Interviewer: What chemical problem does this site pose for an antibody?

Designer: It mixes acidic side chains, which are costly to bury without polar partners, with exposed hydrophobic ones. The target is the Haemophilus anaerobic benzoate catabolism transcriptional regulator, possibly one domain of it.

Interviewer: Here are the sequences, each chain numbered sequentially.

Target: MNNVKQSAHKQRYIFAKNMRKVRRWKDISQETLALTAGVSRTYIGEVERGERAVSIDIMGKIADTLEIELFELLKEEFDKNFL

Starting Fv: VH: EVQLVESGGGLIQPGGSLRLSCAASGLTLRYYFMHWVRQAPGKGLEWVSVLRSSGETNYADSVKGRFTISRNNSKNTLYLQMNSLRAEDTAIYYCARGFLHGLDSWGQGTLVTVSS VL: DIQMTQSPSSVSASVGDRVTITCRASQGINIAVAWYQQKPGKAPQLLIYANRILQSGVPPRFSGSGSGTDFTLTITSLQPEDFASYYCQQSTYSYAHTFGGGTKVEIK

Folding the sequences together gives this model.
Amino acid sequence: MNNVKQSAHKQRYIFAKNMRKVRRWKDISQETLALTAGVSRTYIGEVERGERAVSIDIMGKIADTLEIELFELLKEEFDKNFL
Amino acid sequence: EVQLVESGGGLIQPGGSLRLSCAASGLTLRYYFMHWVRQAPGKGLEWVSVLRSSGETNYADSVKGRFTISRNNSKNTLYLQMNSLRAEDTAIYYCARGFLHGLDSWGQGTLVTVSS
Amino acid sequence: DIQMTQSPSSVSASVGDRVTITCRASQGINIAVAWYQQKPGKAPQLLIYANRILQSGVPPRFSGSGSGTDFTLTITSLQPEDFASYYCQQSTYSYAHTFGGGTKVEIK
């Protein structure tokens, strides 16, 4: 947990949750996602836990690697739309 | 143990239509980008189309307006509807799954021959 | 669309040789490059994805390298089963997933 809880825009947590769901559905480890997206494993872990303010460029790389539209990862009701 | 099995190929006259099927097992199609790739006899691989997990589609310029990629989620089957066929569409047609910047699973292909 | 220019179109080589195949993209594609092997009468098989990561079961004599627009597949010690055709592919999400023209590796 961060040493001081900071107010973050809700989209950080929406992206984190949706990213983790797609990654797990495709049976991709955090390490494999990091390697194929060109970022560190630590960075991926932080993003998925909602602990990092991820840039749009990195979000794009993650979406490309997972072969899913970035806008899908930003939807509040991802499960309904994906299913 | 992902398996992709194409079917529906055959001999057809120019101007005709044909629908290819790709039955999938070991994966749920709608979660992946699914592709059609073709190979004319003695030639290289040519990407034909992708159906994105969102339902959006992209096509090679050579088939745009004539071919339609689609899926039936309940049957876990990918389709390629081919209309206004030409001799240059003669090829083995493969379906393939997109995964981590590669096409990691391929079917064995189905032959389409467009000839008088 | 992004064009992939693959060279050479063919190479004659002996068992044990080092073989290098190149692909050039018409614009930068980061690491969205894959390499495939195809034996006669068979479907292509993925060798390398995300530029340099070997698919499960692919021998370590295969490697991918490069960045930006220039990418290379290397076979460090050619084996009898490696005589096949090889293709690169770009898979950048926003564009068509085009293939290089292929390289036929033949026994000398």
């Amino acid at each position: 947990m961060n040493n001081v809880k900071q107010s973050a825009h809700k989209q950080r947590y929406i992206f984190a949750k949706n990213m983790r769901k797609v990654r797990r559905w495709k049976d991709i480890s955090q390490e494999t996602l990091a390697l194929t997206a060109g970022v560190s494993r630590t960075y991926i872990g932080e993003v998925e836990r909602g602990e990092r303010a991820v840039s749009i460029d990195i979000m794009g790389k993650i979406a490309d690697t997972l072969e899913i539209e970035l806008f899908e990862l930003l939807k509040e009701e991802f499960d309904k739309n994906f299913l | 143990e992902v398996q992709l099995v194409e079917s529906g190929g055959g001999l057809i006259q120019p101007g005709g239509s044909l629908r290819l099927s790709c039955a999938a097992s070991g994966l749920t199609l709608r979660y992946y980008f699914m592709h059609w790739v073709r190979q004319a006899p003695g030639k290289g691989l040519e990407w034909v189309s992708v159906l994105r997990s969102s339902g959006e589609t992209n096509y090679a310029d050579s088939v745009k307006g004539r071919f339609t990629i689609s899926r039936n989620n309940s049957k876990n089957t990918l389709y390629l509807q081919m209309n206004s066929l030409r001799a240059e569409d003669t090829a083995i047609y493969y379906c393939a799954r997109g995964f981590l910047h590669g096409l990691d699973s391929w079917g064995q292909g189905t032959l389409v021959t467009v000839s008088s | 669309d992004i064009q992939m220019t693959q060279s050479p179109s063919s190479v004659s080589a002996s068992v044990g040789d080092r073989v290098t195949i190149t692909c050039r993209a018409s614009q930068g594609i980061n690491i969205a490059v894959a390499w495939y092997q195809q034996k006669p009468g068979k479907a292509p098989q993925l060798l390398i994805y995300a530029n340099r990561i070997l698919q499960s079961g692919v021998p370590p004599r295969f490697s991918g390298s490069g960045s930006g627009t220039d990418f290379t597949l290397t076979i460090t010690s050619l084996q009898p089963e490696d005589f096949a055709s090889y293709y690169c592919q770009q898979s950048t999400y926003s564009y068509a997933h085009t293939f290089g023209g292929g390289t036929k590796v033949e026994i000398k």

Designer: All the structures and binding outcomes here are computed, and none has been measured.

Interviewer: Is heavy-chain p.Phe33Tyr predicted to strengthen binding?

Designer: Yes, it appears to, and it is kept. This CDR-H1 ring stays against target Glu67 but leaves Ile68. Elsewhere, heavy-chain Arg30 gains a salt bridge to target Asp79, and light-chain Tyr93 leaves target Asp64. A hydroxyl may suit these acidic surroundings, though it shows no hydrogen bond in this variant.

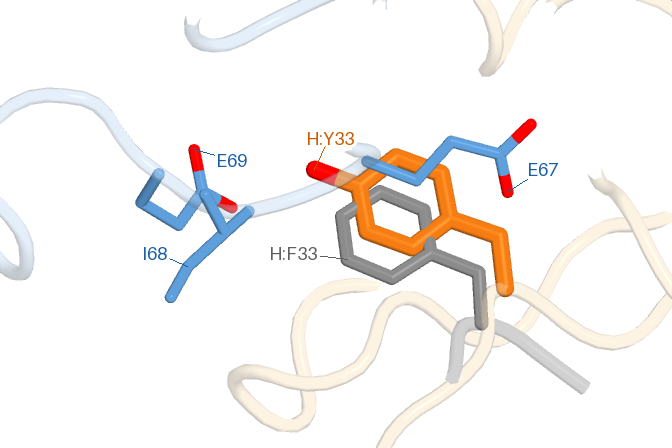
Heavy-chain p.Phe33Tyr, with the old side chain gray, the new one orange, and target Glu67, Ile68 and Glu69 blue. Only one of the repeated predictions is pictured each time, with dashes for its possible hydrogen bonds; the description keeps to bonds found in a majority of the models.

Interviewer: Does heavy-chain p.Leu100Ser with light-chain p.Ala50Gln hurt binding?

Designer: Yes, predicted binding falls below the best design so far, so both are dropped. In CDR-H3, Leu100 rests on target Ile28 and Thr36, and CDR-L2 Ala50 also meets that threonine. Their replacements only graze the target, and light-chain Tyr49 loses target Thr36 too. Uncovering this patch may be the cost, but neither mutation is isolated.

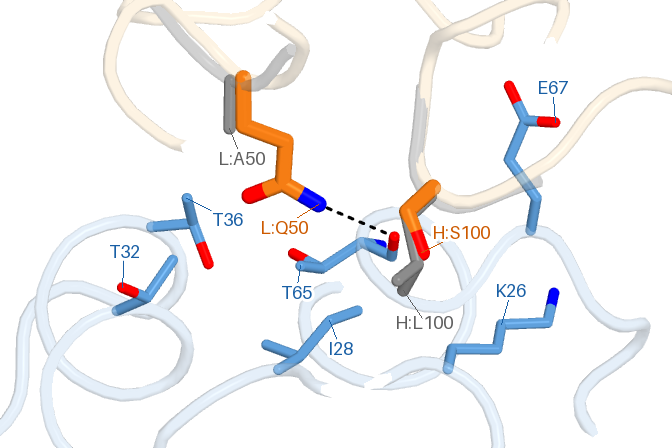
Heavy-chain p.Leu100Ser and light-chain p.Ala50Gln near target Ile28, Thr36 and Thr65, with the old binder laid onto the new pose.

Interviewer: Is heavy-chain p.Ser53Thr deleterious?

Designer: No, it is predicted to be advantageous, and it carries forward. Serine at this CDR-H2 position merely brushes target Glu67 and Ile68, whereas threonine hydrogen-bonds to target Glu72, perhaps because its methyl group orients the hydroxyl. Heavy-chain Arg52 gains packing against target Glu69, while heavy-chain Arg30 loses its salt bridge.

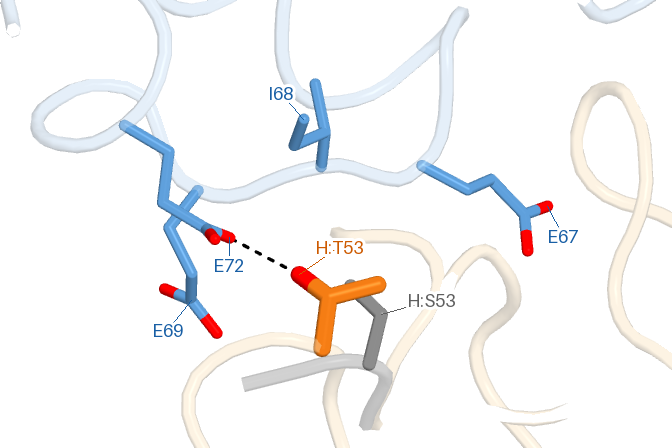
Heavy-chain p.Ser53Thr beside target Glu67, Ile68, Glu69 and Glu72.

Interviewer: What follows from heavy-chain p.Tyr33Gln with p.Thr53Lys?

Designer: Decline, and a large one, in predicted binding. The pair removes a ring now lying against target Glu67 and Ile68, and the hydroxyl bonded to target Glu72. No reliable bound arrangement emerges, so the new contacts are unknown.

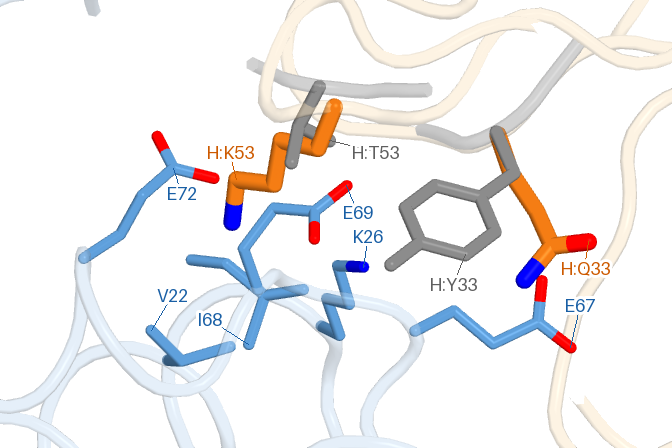
Heavy-chain p.Tyr33Gln and p.Thr53Lys, laid onto the earlier pose, near target Glu67, Ile68 and Glu72.

Interviewer: Is the heavy-chain p.Ser54Asp variant expected to bind more strongly?

Designer: No, it appears to bind far more weakly. In CDR-H2, Ser54 hydrogen-bonds to target Glu69 and sits against it and Phe71. Aspartate keeps the packing but puts negative charge beside the glutamate, so repulsion is the likely cause. Heavy-chain Thr53 also loses its bond to target Glu72, and light-chain Ser94 its bond to the target Asp64 backbone.

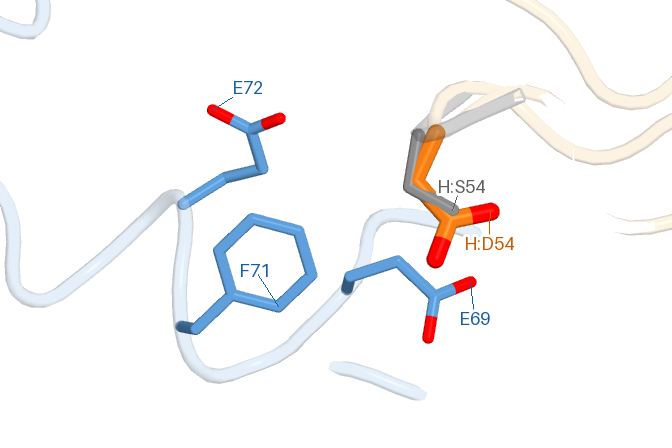
Heavy-chain p.Ser54Asp beside target Glu69, Phe71 and Glu72.

Interviewer: Do heavy-chain p.Tyr33Lys, p.Leu100His and p.Gly102Thr together hurt?

Designer: Yes, modelled binding suffers badly. Beforehand, Tyr33 covers target Glu67 and Ile68, Leu100 meets target Ile28, Thr32 and Thr36, and CDR-H3 Gly102 skims target Glu67. Lysine might seem suited to an acidic surface, but the variant cannot be placed with confidence, leaving the cause unresolved.

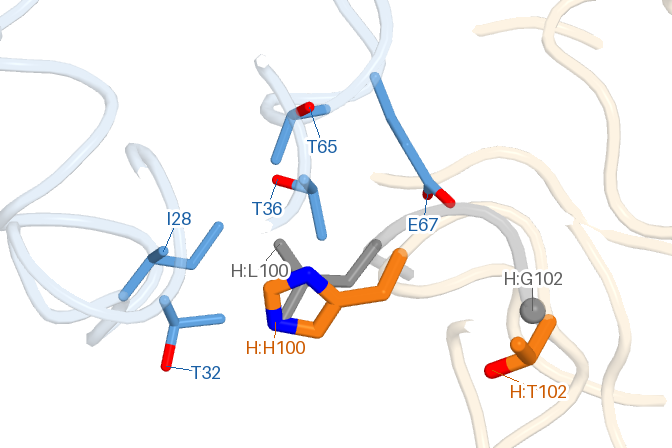
Heavy-chain p.Leu100His and p.Gly102Thr near target Ile28, Thr36 and Glu67.

Interviewer: Is combining heavy-chain p.Thr28Ala, p.Tyr33Phe and p.Ser54Met deleterious?

Designer: Yes, severely so in the prediction. Position 28 in CDR-H1 has no stable contact either way. Phenylalanine keeps target Glu67, adding a bond through its own backbone, but loses target Ile68. Methionine trades serine's hydrogen bond to target Glu69 for packing against Glu72 and Phe82, and heavy-chain Thr53 loses its bond. Disrupted polar contacts plausibly contribute, though no single mutation can be blamed.

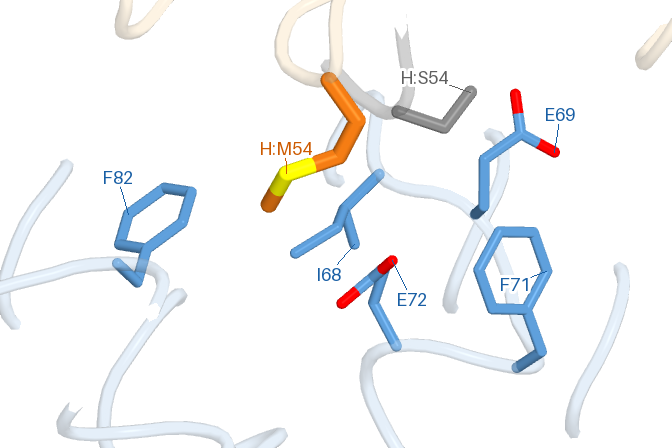
Heavy-chain p.Ser54Met among target Glu69, Phe71, Glu72 and Phe82.

Interviewer: How would you sum up heavy-chain p.Arg52Trp with light-chain p.Ile31Val?

Designer: A steep predicted decline. Tryptophan in CDR-H2 still lies against target Glu69 but cannot replace arginine's salt bridge. Valine in CDR-L1 retains target Thr36 and adds Ala37. Heavy-chain Tyr33 gains bonds to the target backbone, while heavy-chain Thr53 and light-chain Ser94 each lose a hydrogen bond. I suspect the missing charge pair, but the mutations come together.

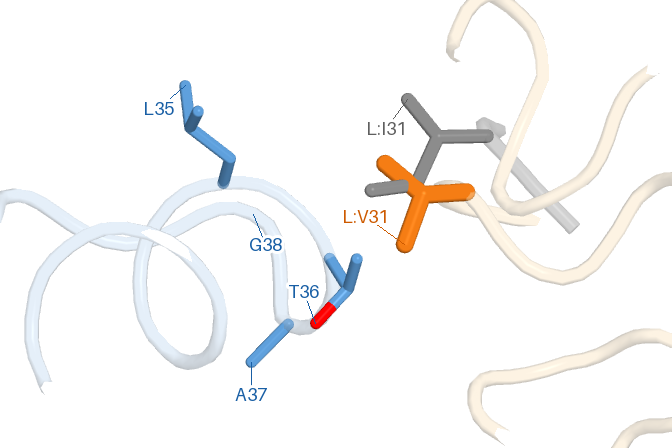
Light-chain p.Ile31Val beside target Leu35, Thr36, Ala37 and Gly38.

Interviewer: Is heavy-chain p.Thr53Lys alone predicted to tighten binding?

Designer: No, it appears to weaken it greatly. Threonine's hydroxyl, the partner of target Glu72, is gone, and no dependable pose remains. Lysine may be too long for this spot despite its complementary charge. This mutation could by itself account for the earlier decline alongside heavy-chain p.Tyr33Gln.

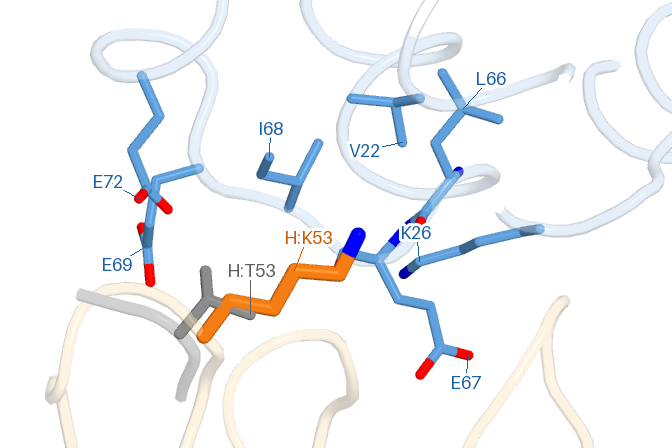
Heavy-chain p.Thr53Lys, laid onto the earlier pose, near target Val22, Lys26, Ile68 and Glu72.

Interviewer: Does heavy-chain p.Tyr32Thr hurt?

Designer: Yes, computed binding drops sharply. This CDR-H1 tyrosine leans on target Lys26, whereas threonine makes no lasting contact, probably for lack of reach. Heavy-chain Tyr31 picks up target Asn81, but hydrogen bonds to target Asp64, Glu67 and Glu72 disappear, suggesting that the ring helps seat the wider interface.

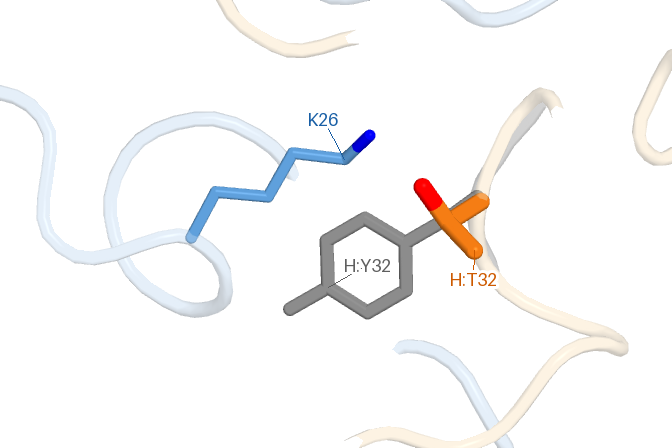
Heavy-chain p.Tyr32Thr beside target Lys26.

Interviewer: Is heavy-chain p.Tyr31Arg with light-chain p.Ala32His deleterious?

Designer: No, the pair is predicted to help, giving the best design so far. Arginine in CDR-H1 preserves tyrosine's packing against target Trp25 and its hydrogen bonds to target Lys26 and Phe82, while packing against that phenylalanine passes to heavy-chain Thr53. Histidine in CDR-L1 just reaches target Thr36, where alanine has no consistent contact. Heavy-chain His101 switches a hydrogen bond from target Thr65 to Asp64, and heavy-chain Ser54 loses its bond to target Glu69. These exchanges reveal no single cause.

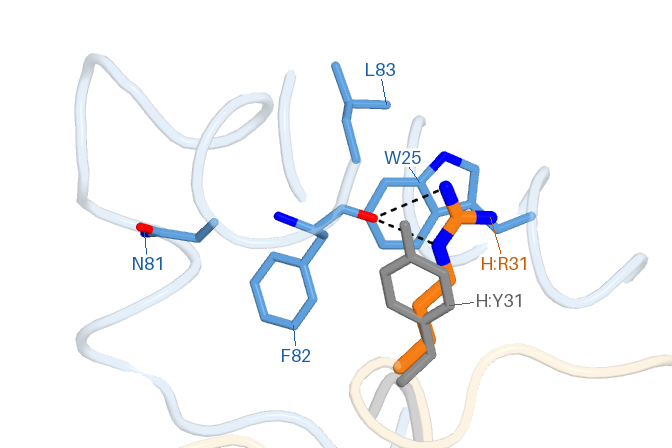
Heavy-chain p.Tyr31Arg beside target Trp25, Asn81, Phe82 and Leu83.

Interviewer: What is your word for heavy-chain p.Tyr33Arg with p.Thr53Ser?

Designer: Decline, by a wide predicted margin. Arginine forms a salt bridge with target Glu67 but gives up tyrosine's contact with target Ile68 and its current hydrogen bond to Glu69. Serine loses threonine's bond to target Glu72 and only brushes Phe82. The pose shifts, and the new charge pair apparently cannot compensate.

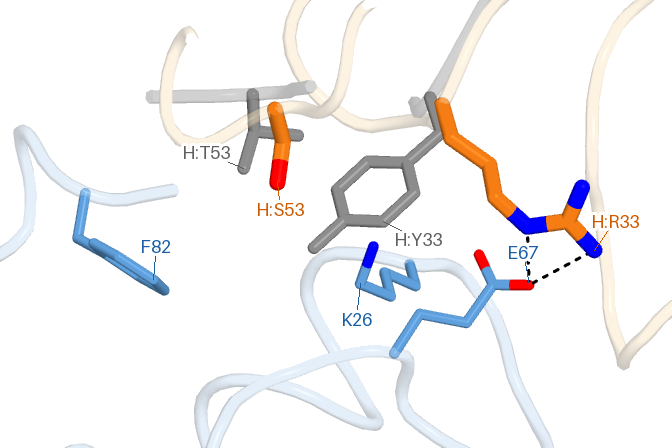
Heavy-chain p.Tyr33Arg and p.Thr53Ser near target Lys26, Glu67 and Phe82, with the old binder laid onto the new pose.

Interviewer: Are heavy-chain p.Tyr33Thr and p.Gly98Asp with light-chain p.Tyr95Trp expected to strengthen binding?

Designer: No, binding is expected to be far weaker. Heavy-chain Tyr33 spans target Glu67 to Glu69, while CDR-H3 Gly98 and CDR-L3 Tyr95 lightly touch target Glu67 and Asp64, respectively. Removing the ring or adding an acid near a glutamate could hurt, but without a trustworthy pose that is conjecture.

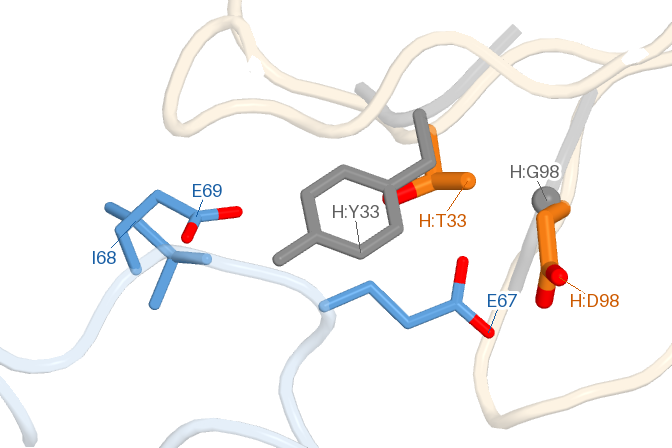
Heavy-chain p.Tyr33Thr and p.Gly98Asp, laid onto the earlier pose, near target Glu67, Ile68 and Glu69.

Interviewer: Does heavy-chain p.Tyr33Lys with light-chain p.Ser94Gln do harm?

Designer: Yes, the predicted harm is large. The tyrosine ring goes again, along with a CDR-L3 serine that hydrogen-bonds to target Asp64 and touches Glu67. The resulting complex is too uncertain to show what either replacement does.

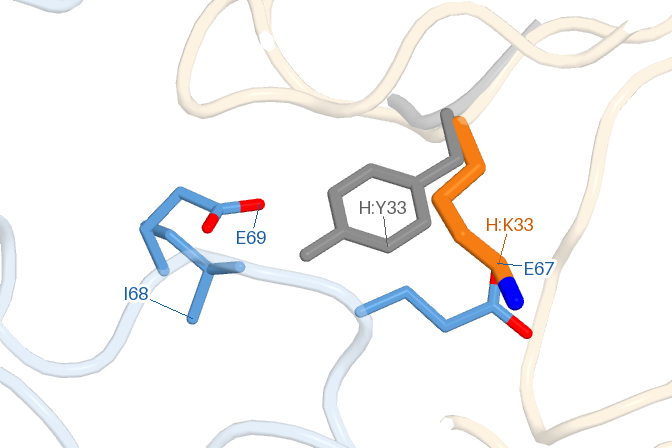
Heavy-chain p.Tyr33Lys, laid onto the earlier pose, near target Glu67, Ile68 and Glu69.

Interviewer: Are heavy-chain p.Leu100Thr and p.Gly102Ser with light-chain p.Ser94Gly deleterious?

Designer: No, they improve modelled binding, and all are kept. Threonine retains leucine's backbone bond to target Glu67 but sheds its packing against target Ile28 and Thr65. Heavy-chain position 102 still only skims target Glu67, and light-chain Gly94 gives up serine's bonds to target Asp64. Light-chain Ile31 and His32 settle onto target Leu35 and Thr36, respectively. The loops may fit better, but with so much lost, the contacts do not explain the gain.

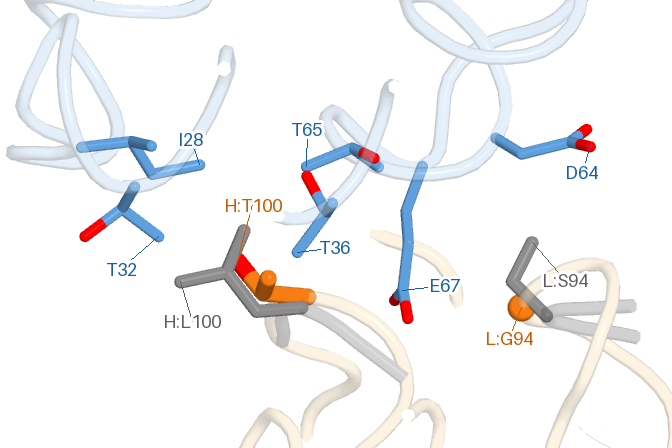
Heavy-chain p.Leu100Thr and light-chain p.Ser94Gly near target Ile28, Asp64, Thr65 and Glu67.

Interviewer: Briefly, what comes of heavy-chain p.Tyr32Lys, p.Arg52His and p.Phe99Tyr?

Designer: A large predicted decline. They replace the ring against target Lys26, the arginine paired with target Glu69, and the CDR-H3 phenylalanine against target Ile28. Lysine facing lysine and a forfeited salt bridge are plausible liabilities, but there is no credible pose to confirm either.

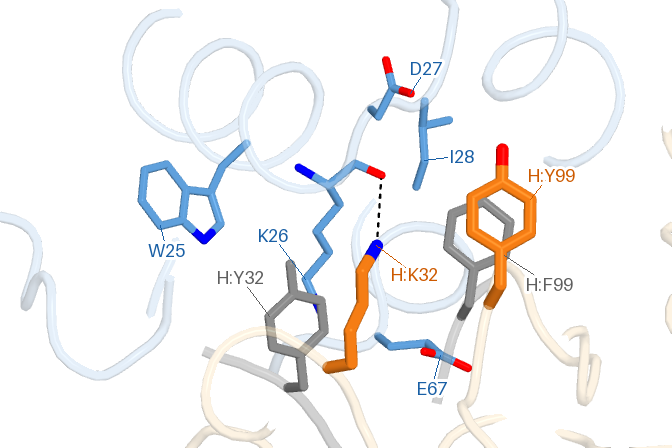
Heavy-chain p.Tyr32Lys and p.Phe99Tyr near target Lys26, Ile28 and Glu67.

Interviewer: Which design comes out best overall?

Designer: The one carrying heavy-chain p.Tyr31Arg, p.Phe33Tyr, p.Ser53Thr, p.Leu100Thr and p.Gly102Ser, with light-chain p.Ala32His and p.Ser94Gly. It is predicted to bind far better than the start, with a confidently modelled interface.

Final Fv: VH: EVQLVESGGGLIQPGGSLRLSCAASGLTLRRYYMHWVRQAPGKGLEWVSVLRTSGETNYADSVKGRFTISRNNSKNTLYLQMNSLRAEDTAIYYCARGFTHSLDSWGQGTLVTVSS VL: DIQMTQSPSSVSASVGDRVTITCRASQGINIHVAWYQQKPGKAPQLLIYANRILQSGVPPRFSGSGSGTDFTLTITSLQPEDFASYYCQQSTYGYAHTFGGGTKVEIK

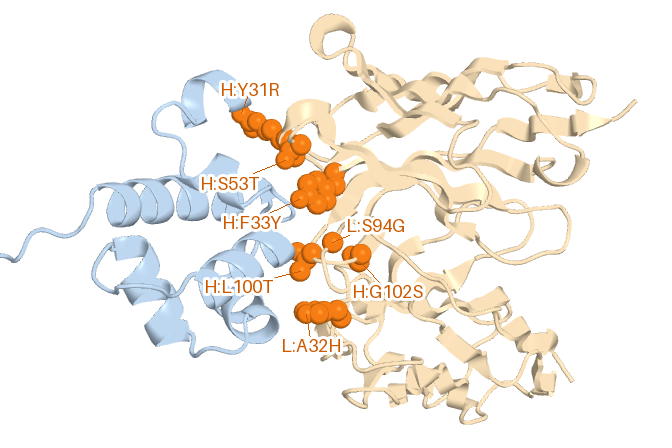
The final complex, with the target pale blue, the binder pale orange, and side chains that differ from the start as orange spheres.

Interviewer: What does this target want from a binder?

Designer: The predictions favor a precise polar fit along target Glu67 to Glu72. On the heavy chain, that means Tyr33 for packing and a hydrogen bond to target Glu69, Arg52 for a salt bridge to the same residue, Thr53 bonded to target Glu72, and a small, neutral Ser54. The CDR-H3 backbone holds target Glu67.

Around that core, they favor the heavy-chain rings Tyr32 and Phe99 against target Lys26 and Ile28, with heavy-chain Arg31 along target Trp25. Light-chain Ile31, His32 and Ile53 cover the patch around target Leu35 and Thr36.

On the heavy chain, they argue against aspartate at 54, lysine at 53 and threonine at 32. Losing the ring at 33 or the arginine at 52 also fares poorly, though that evidence comes only from combined mutations. Even on this acidic site, positive charge appears useful only where the side chain fits.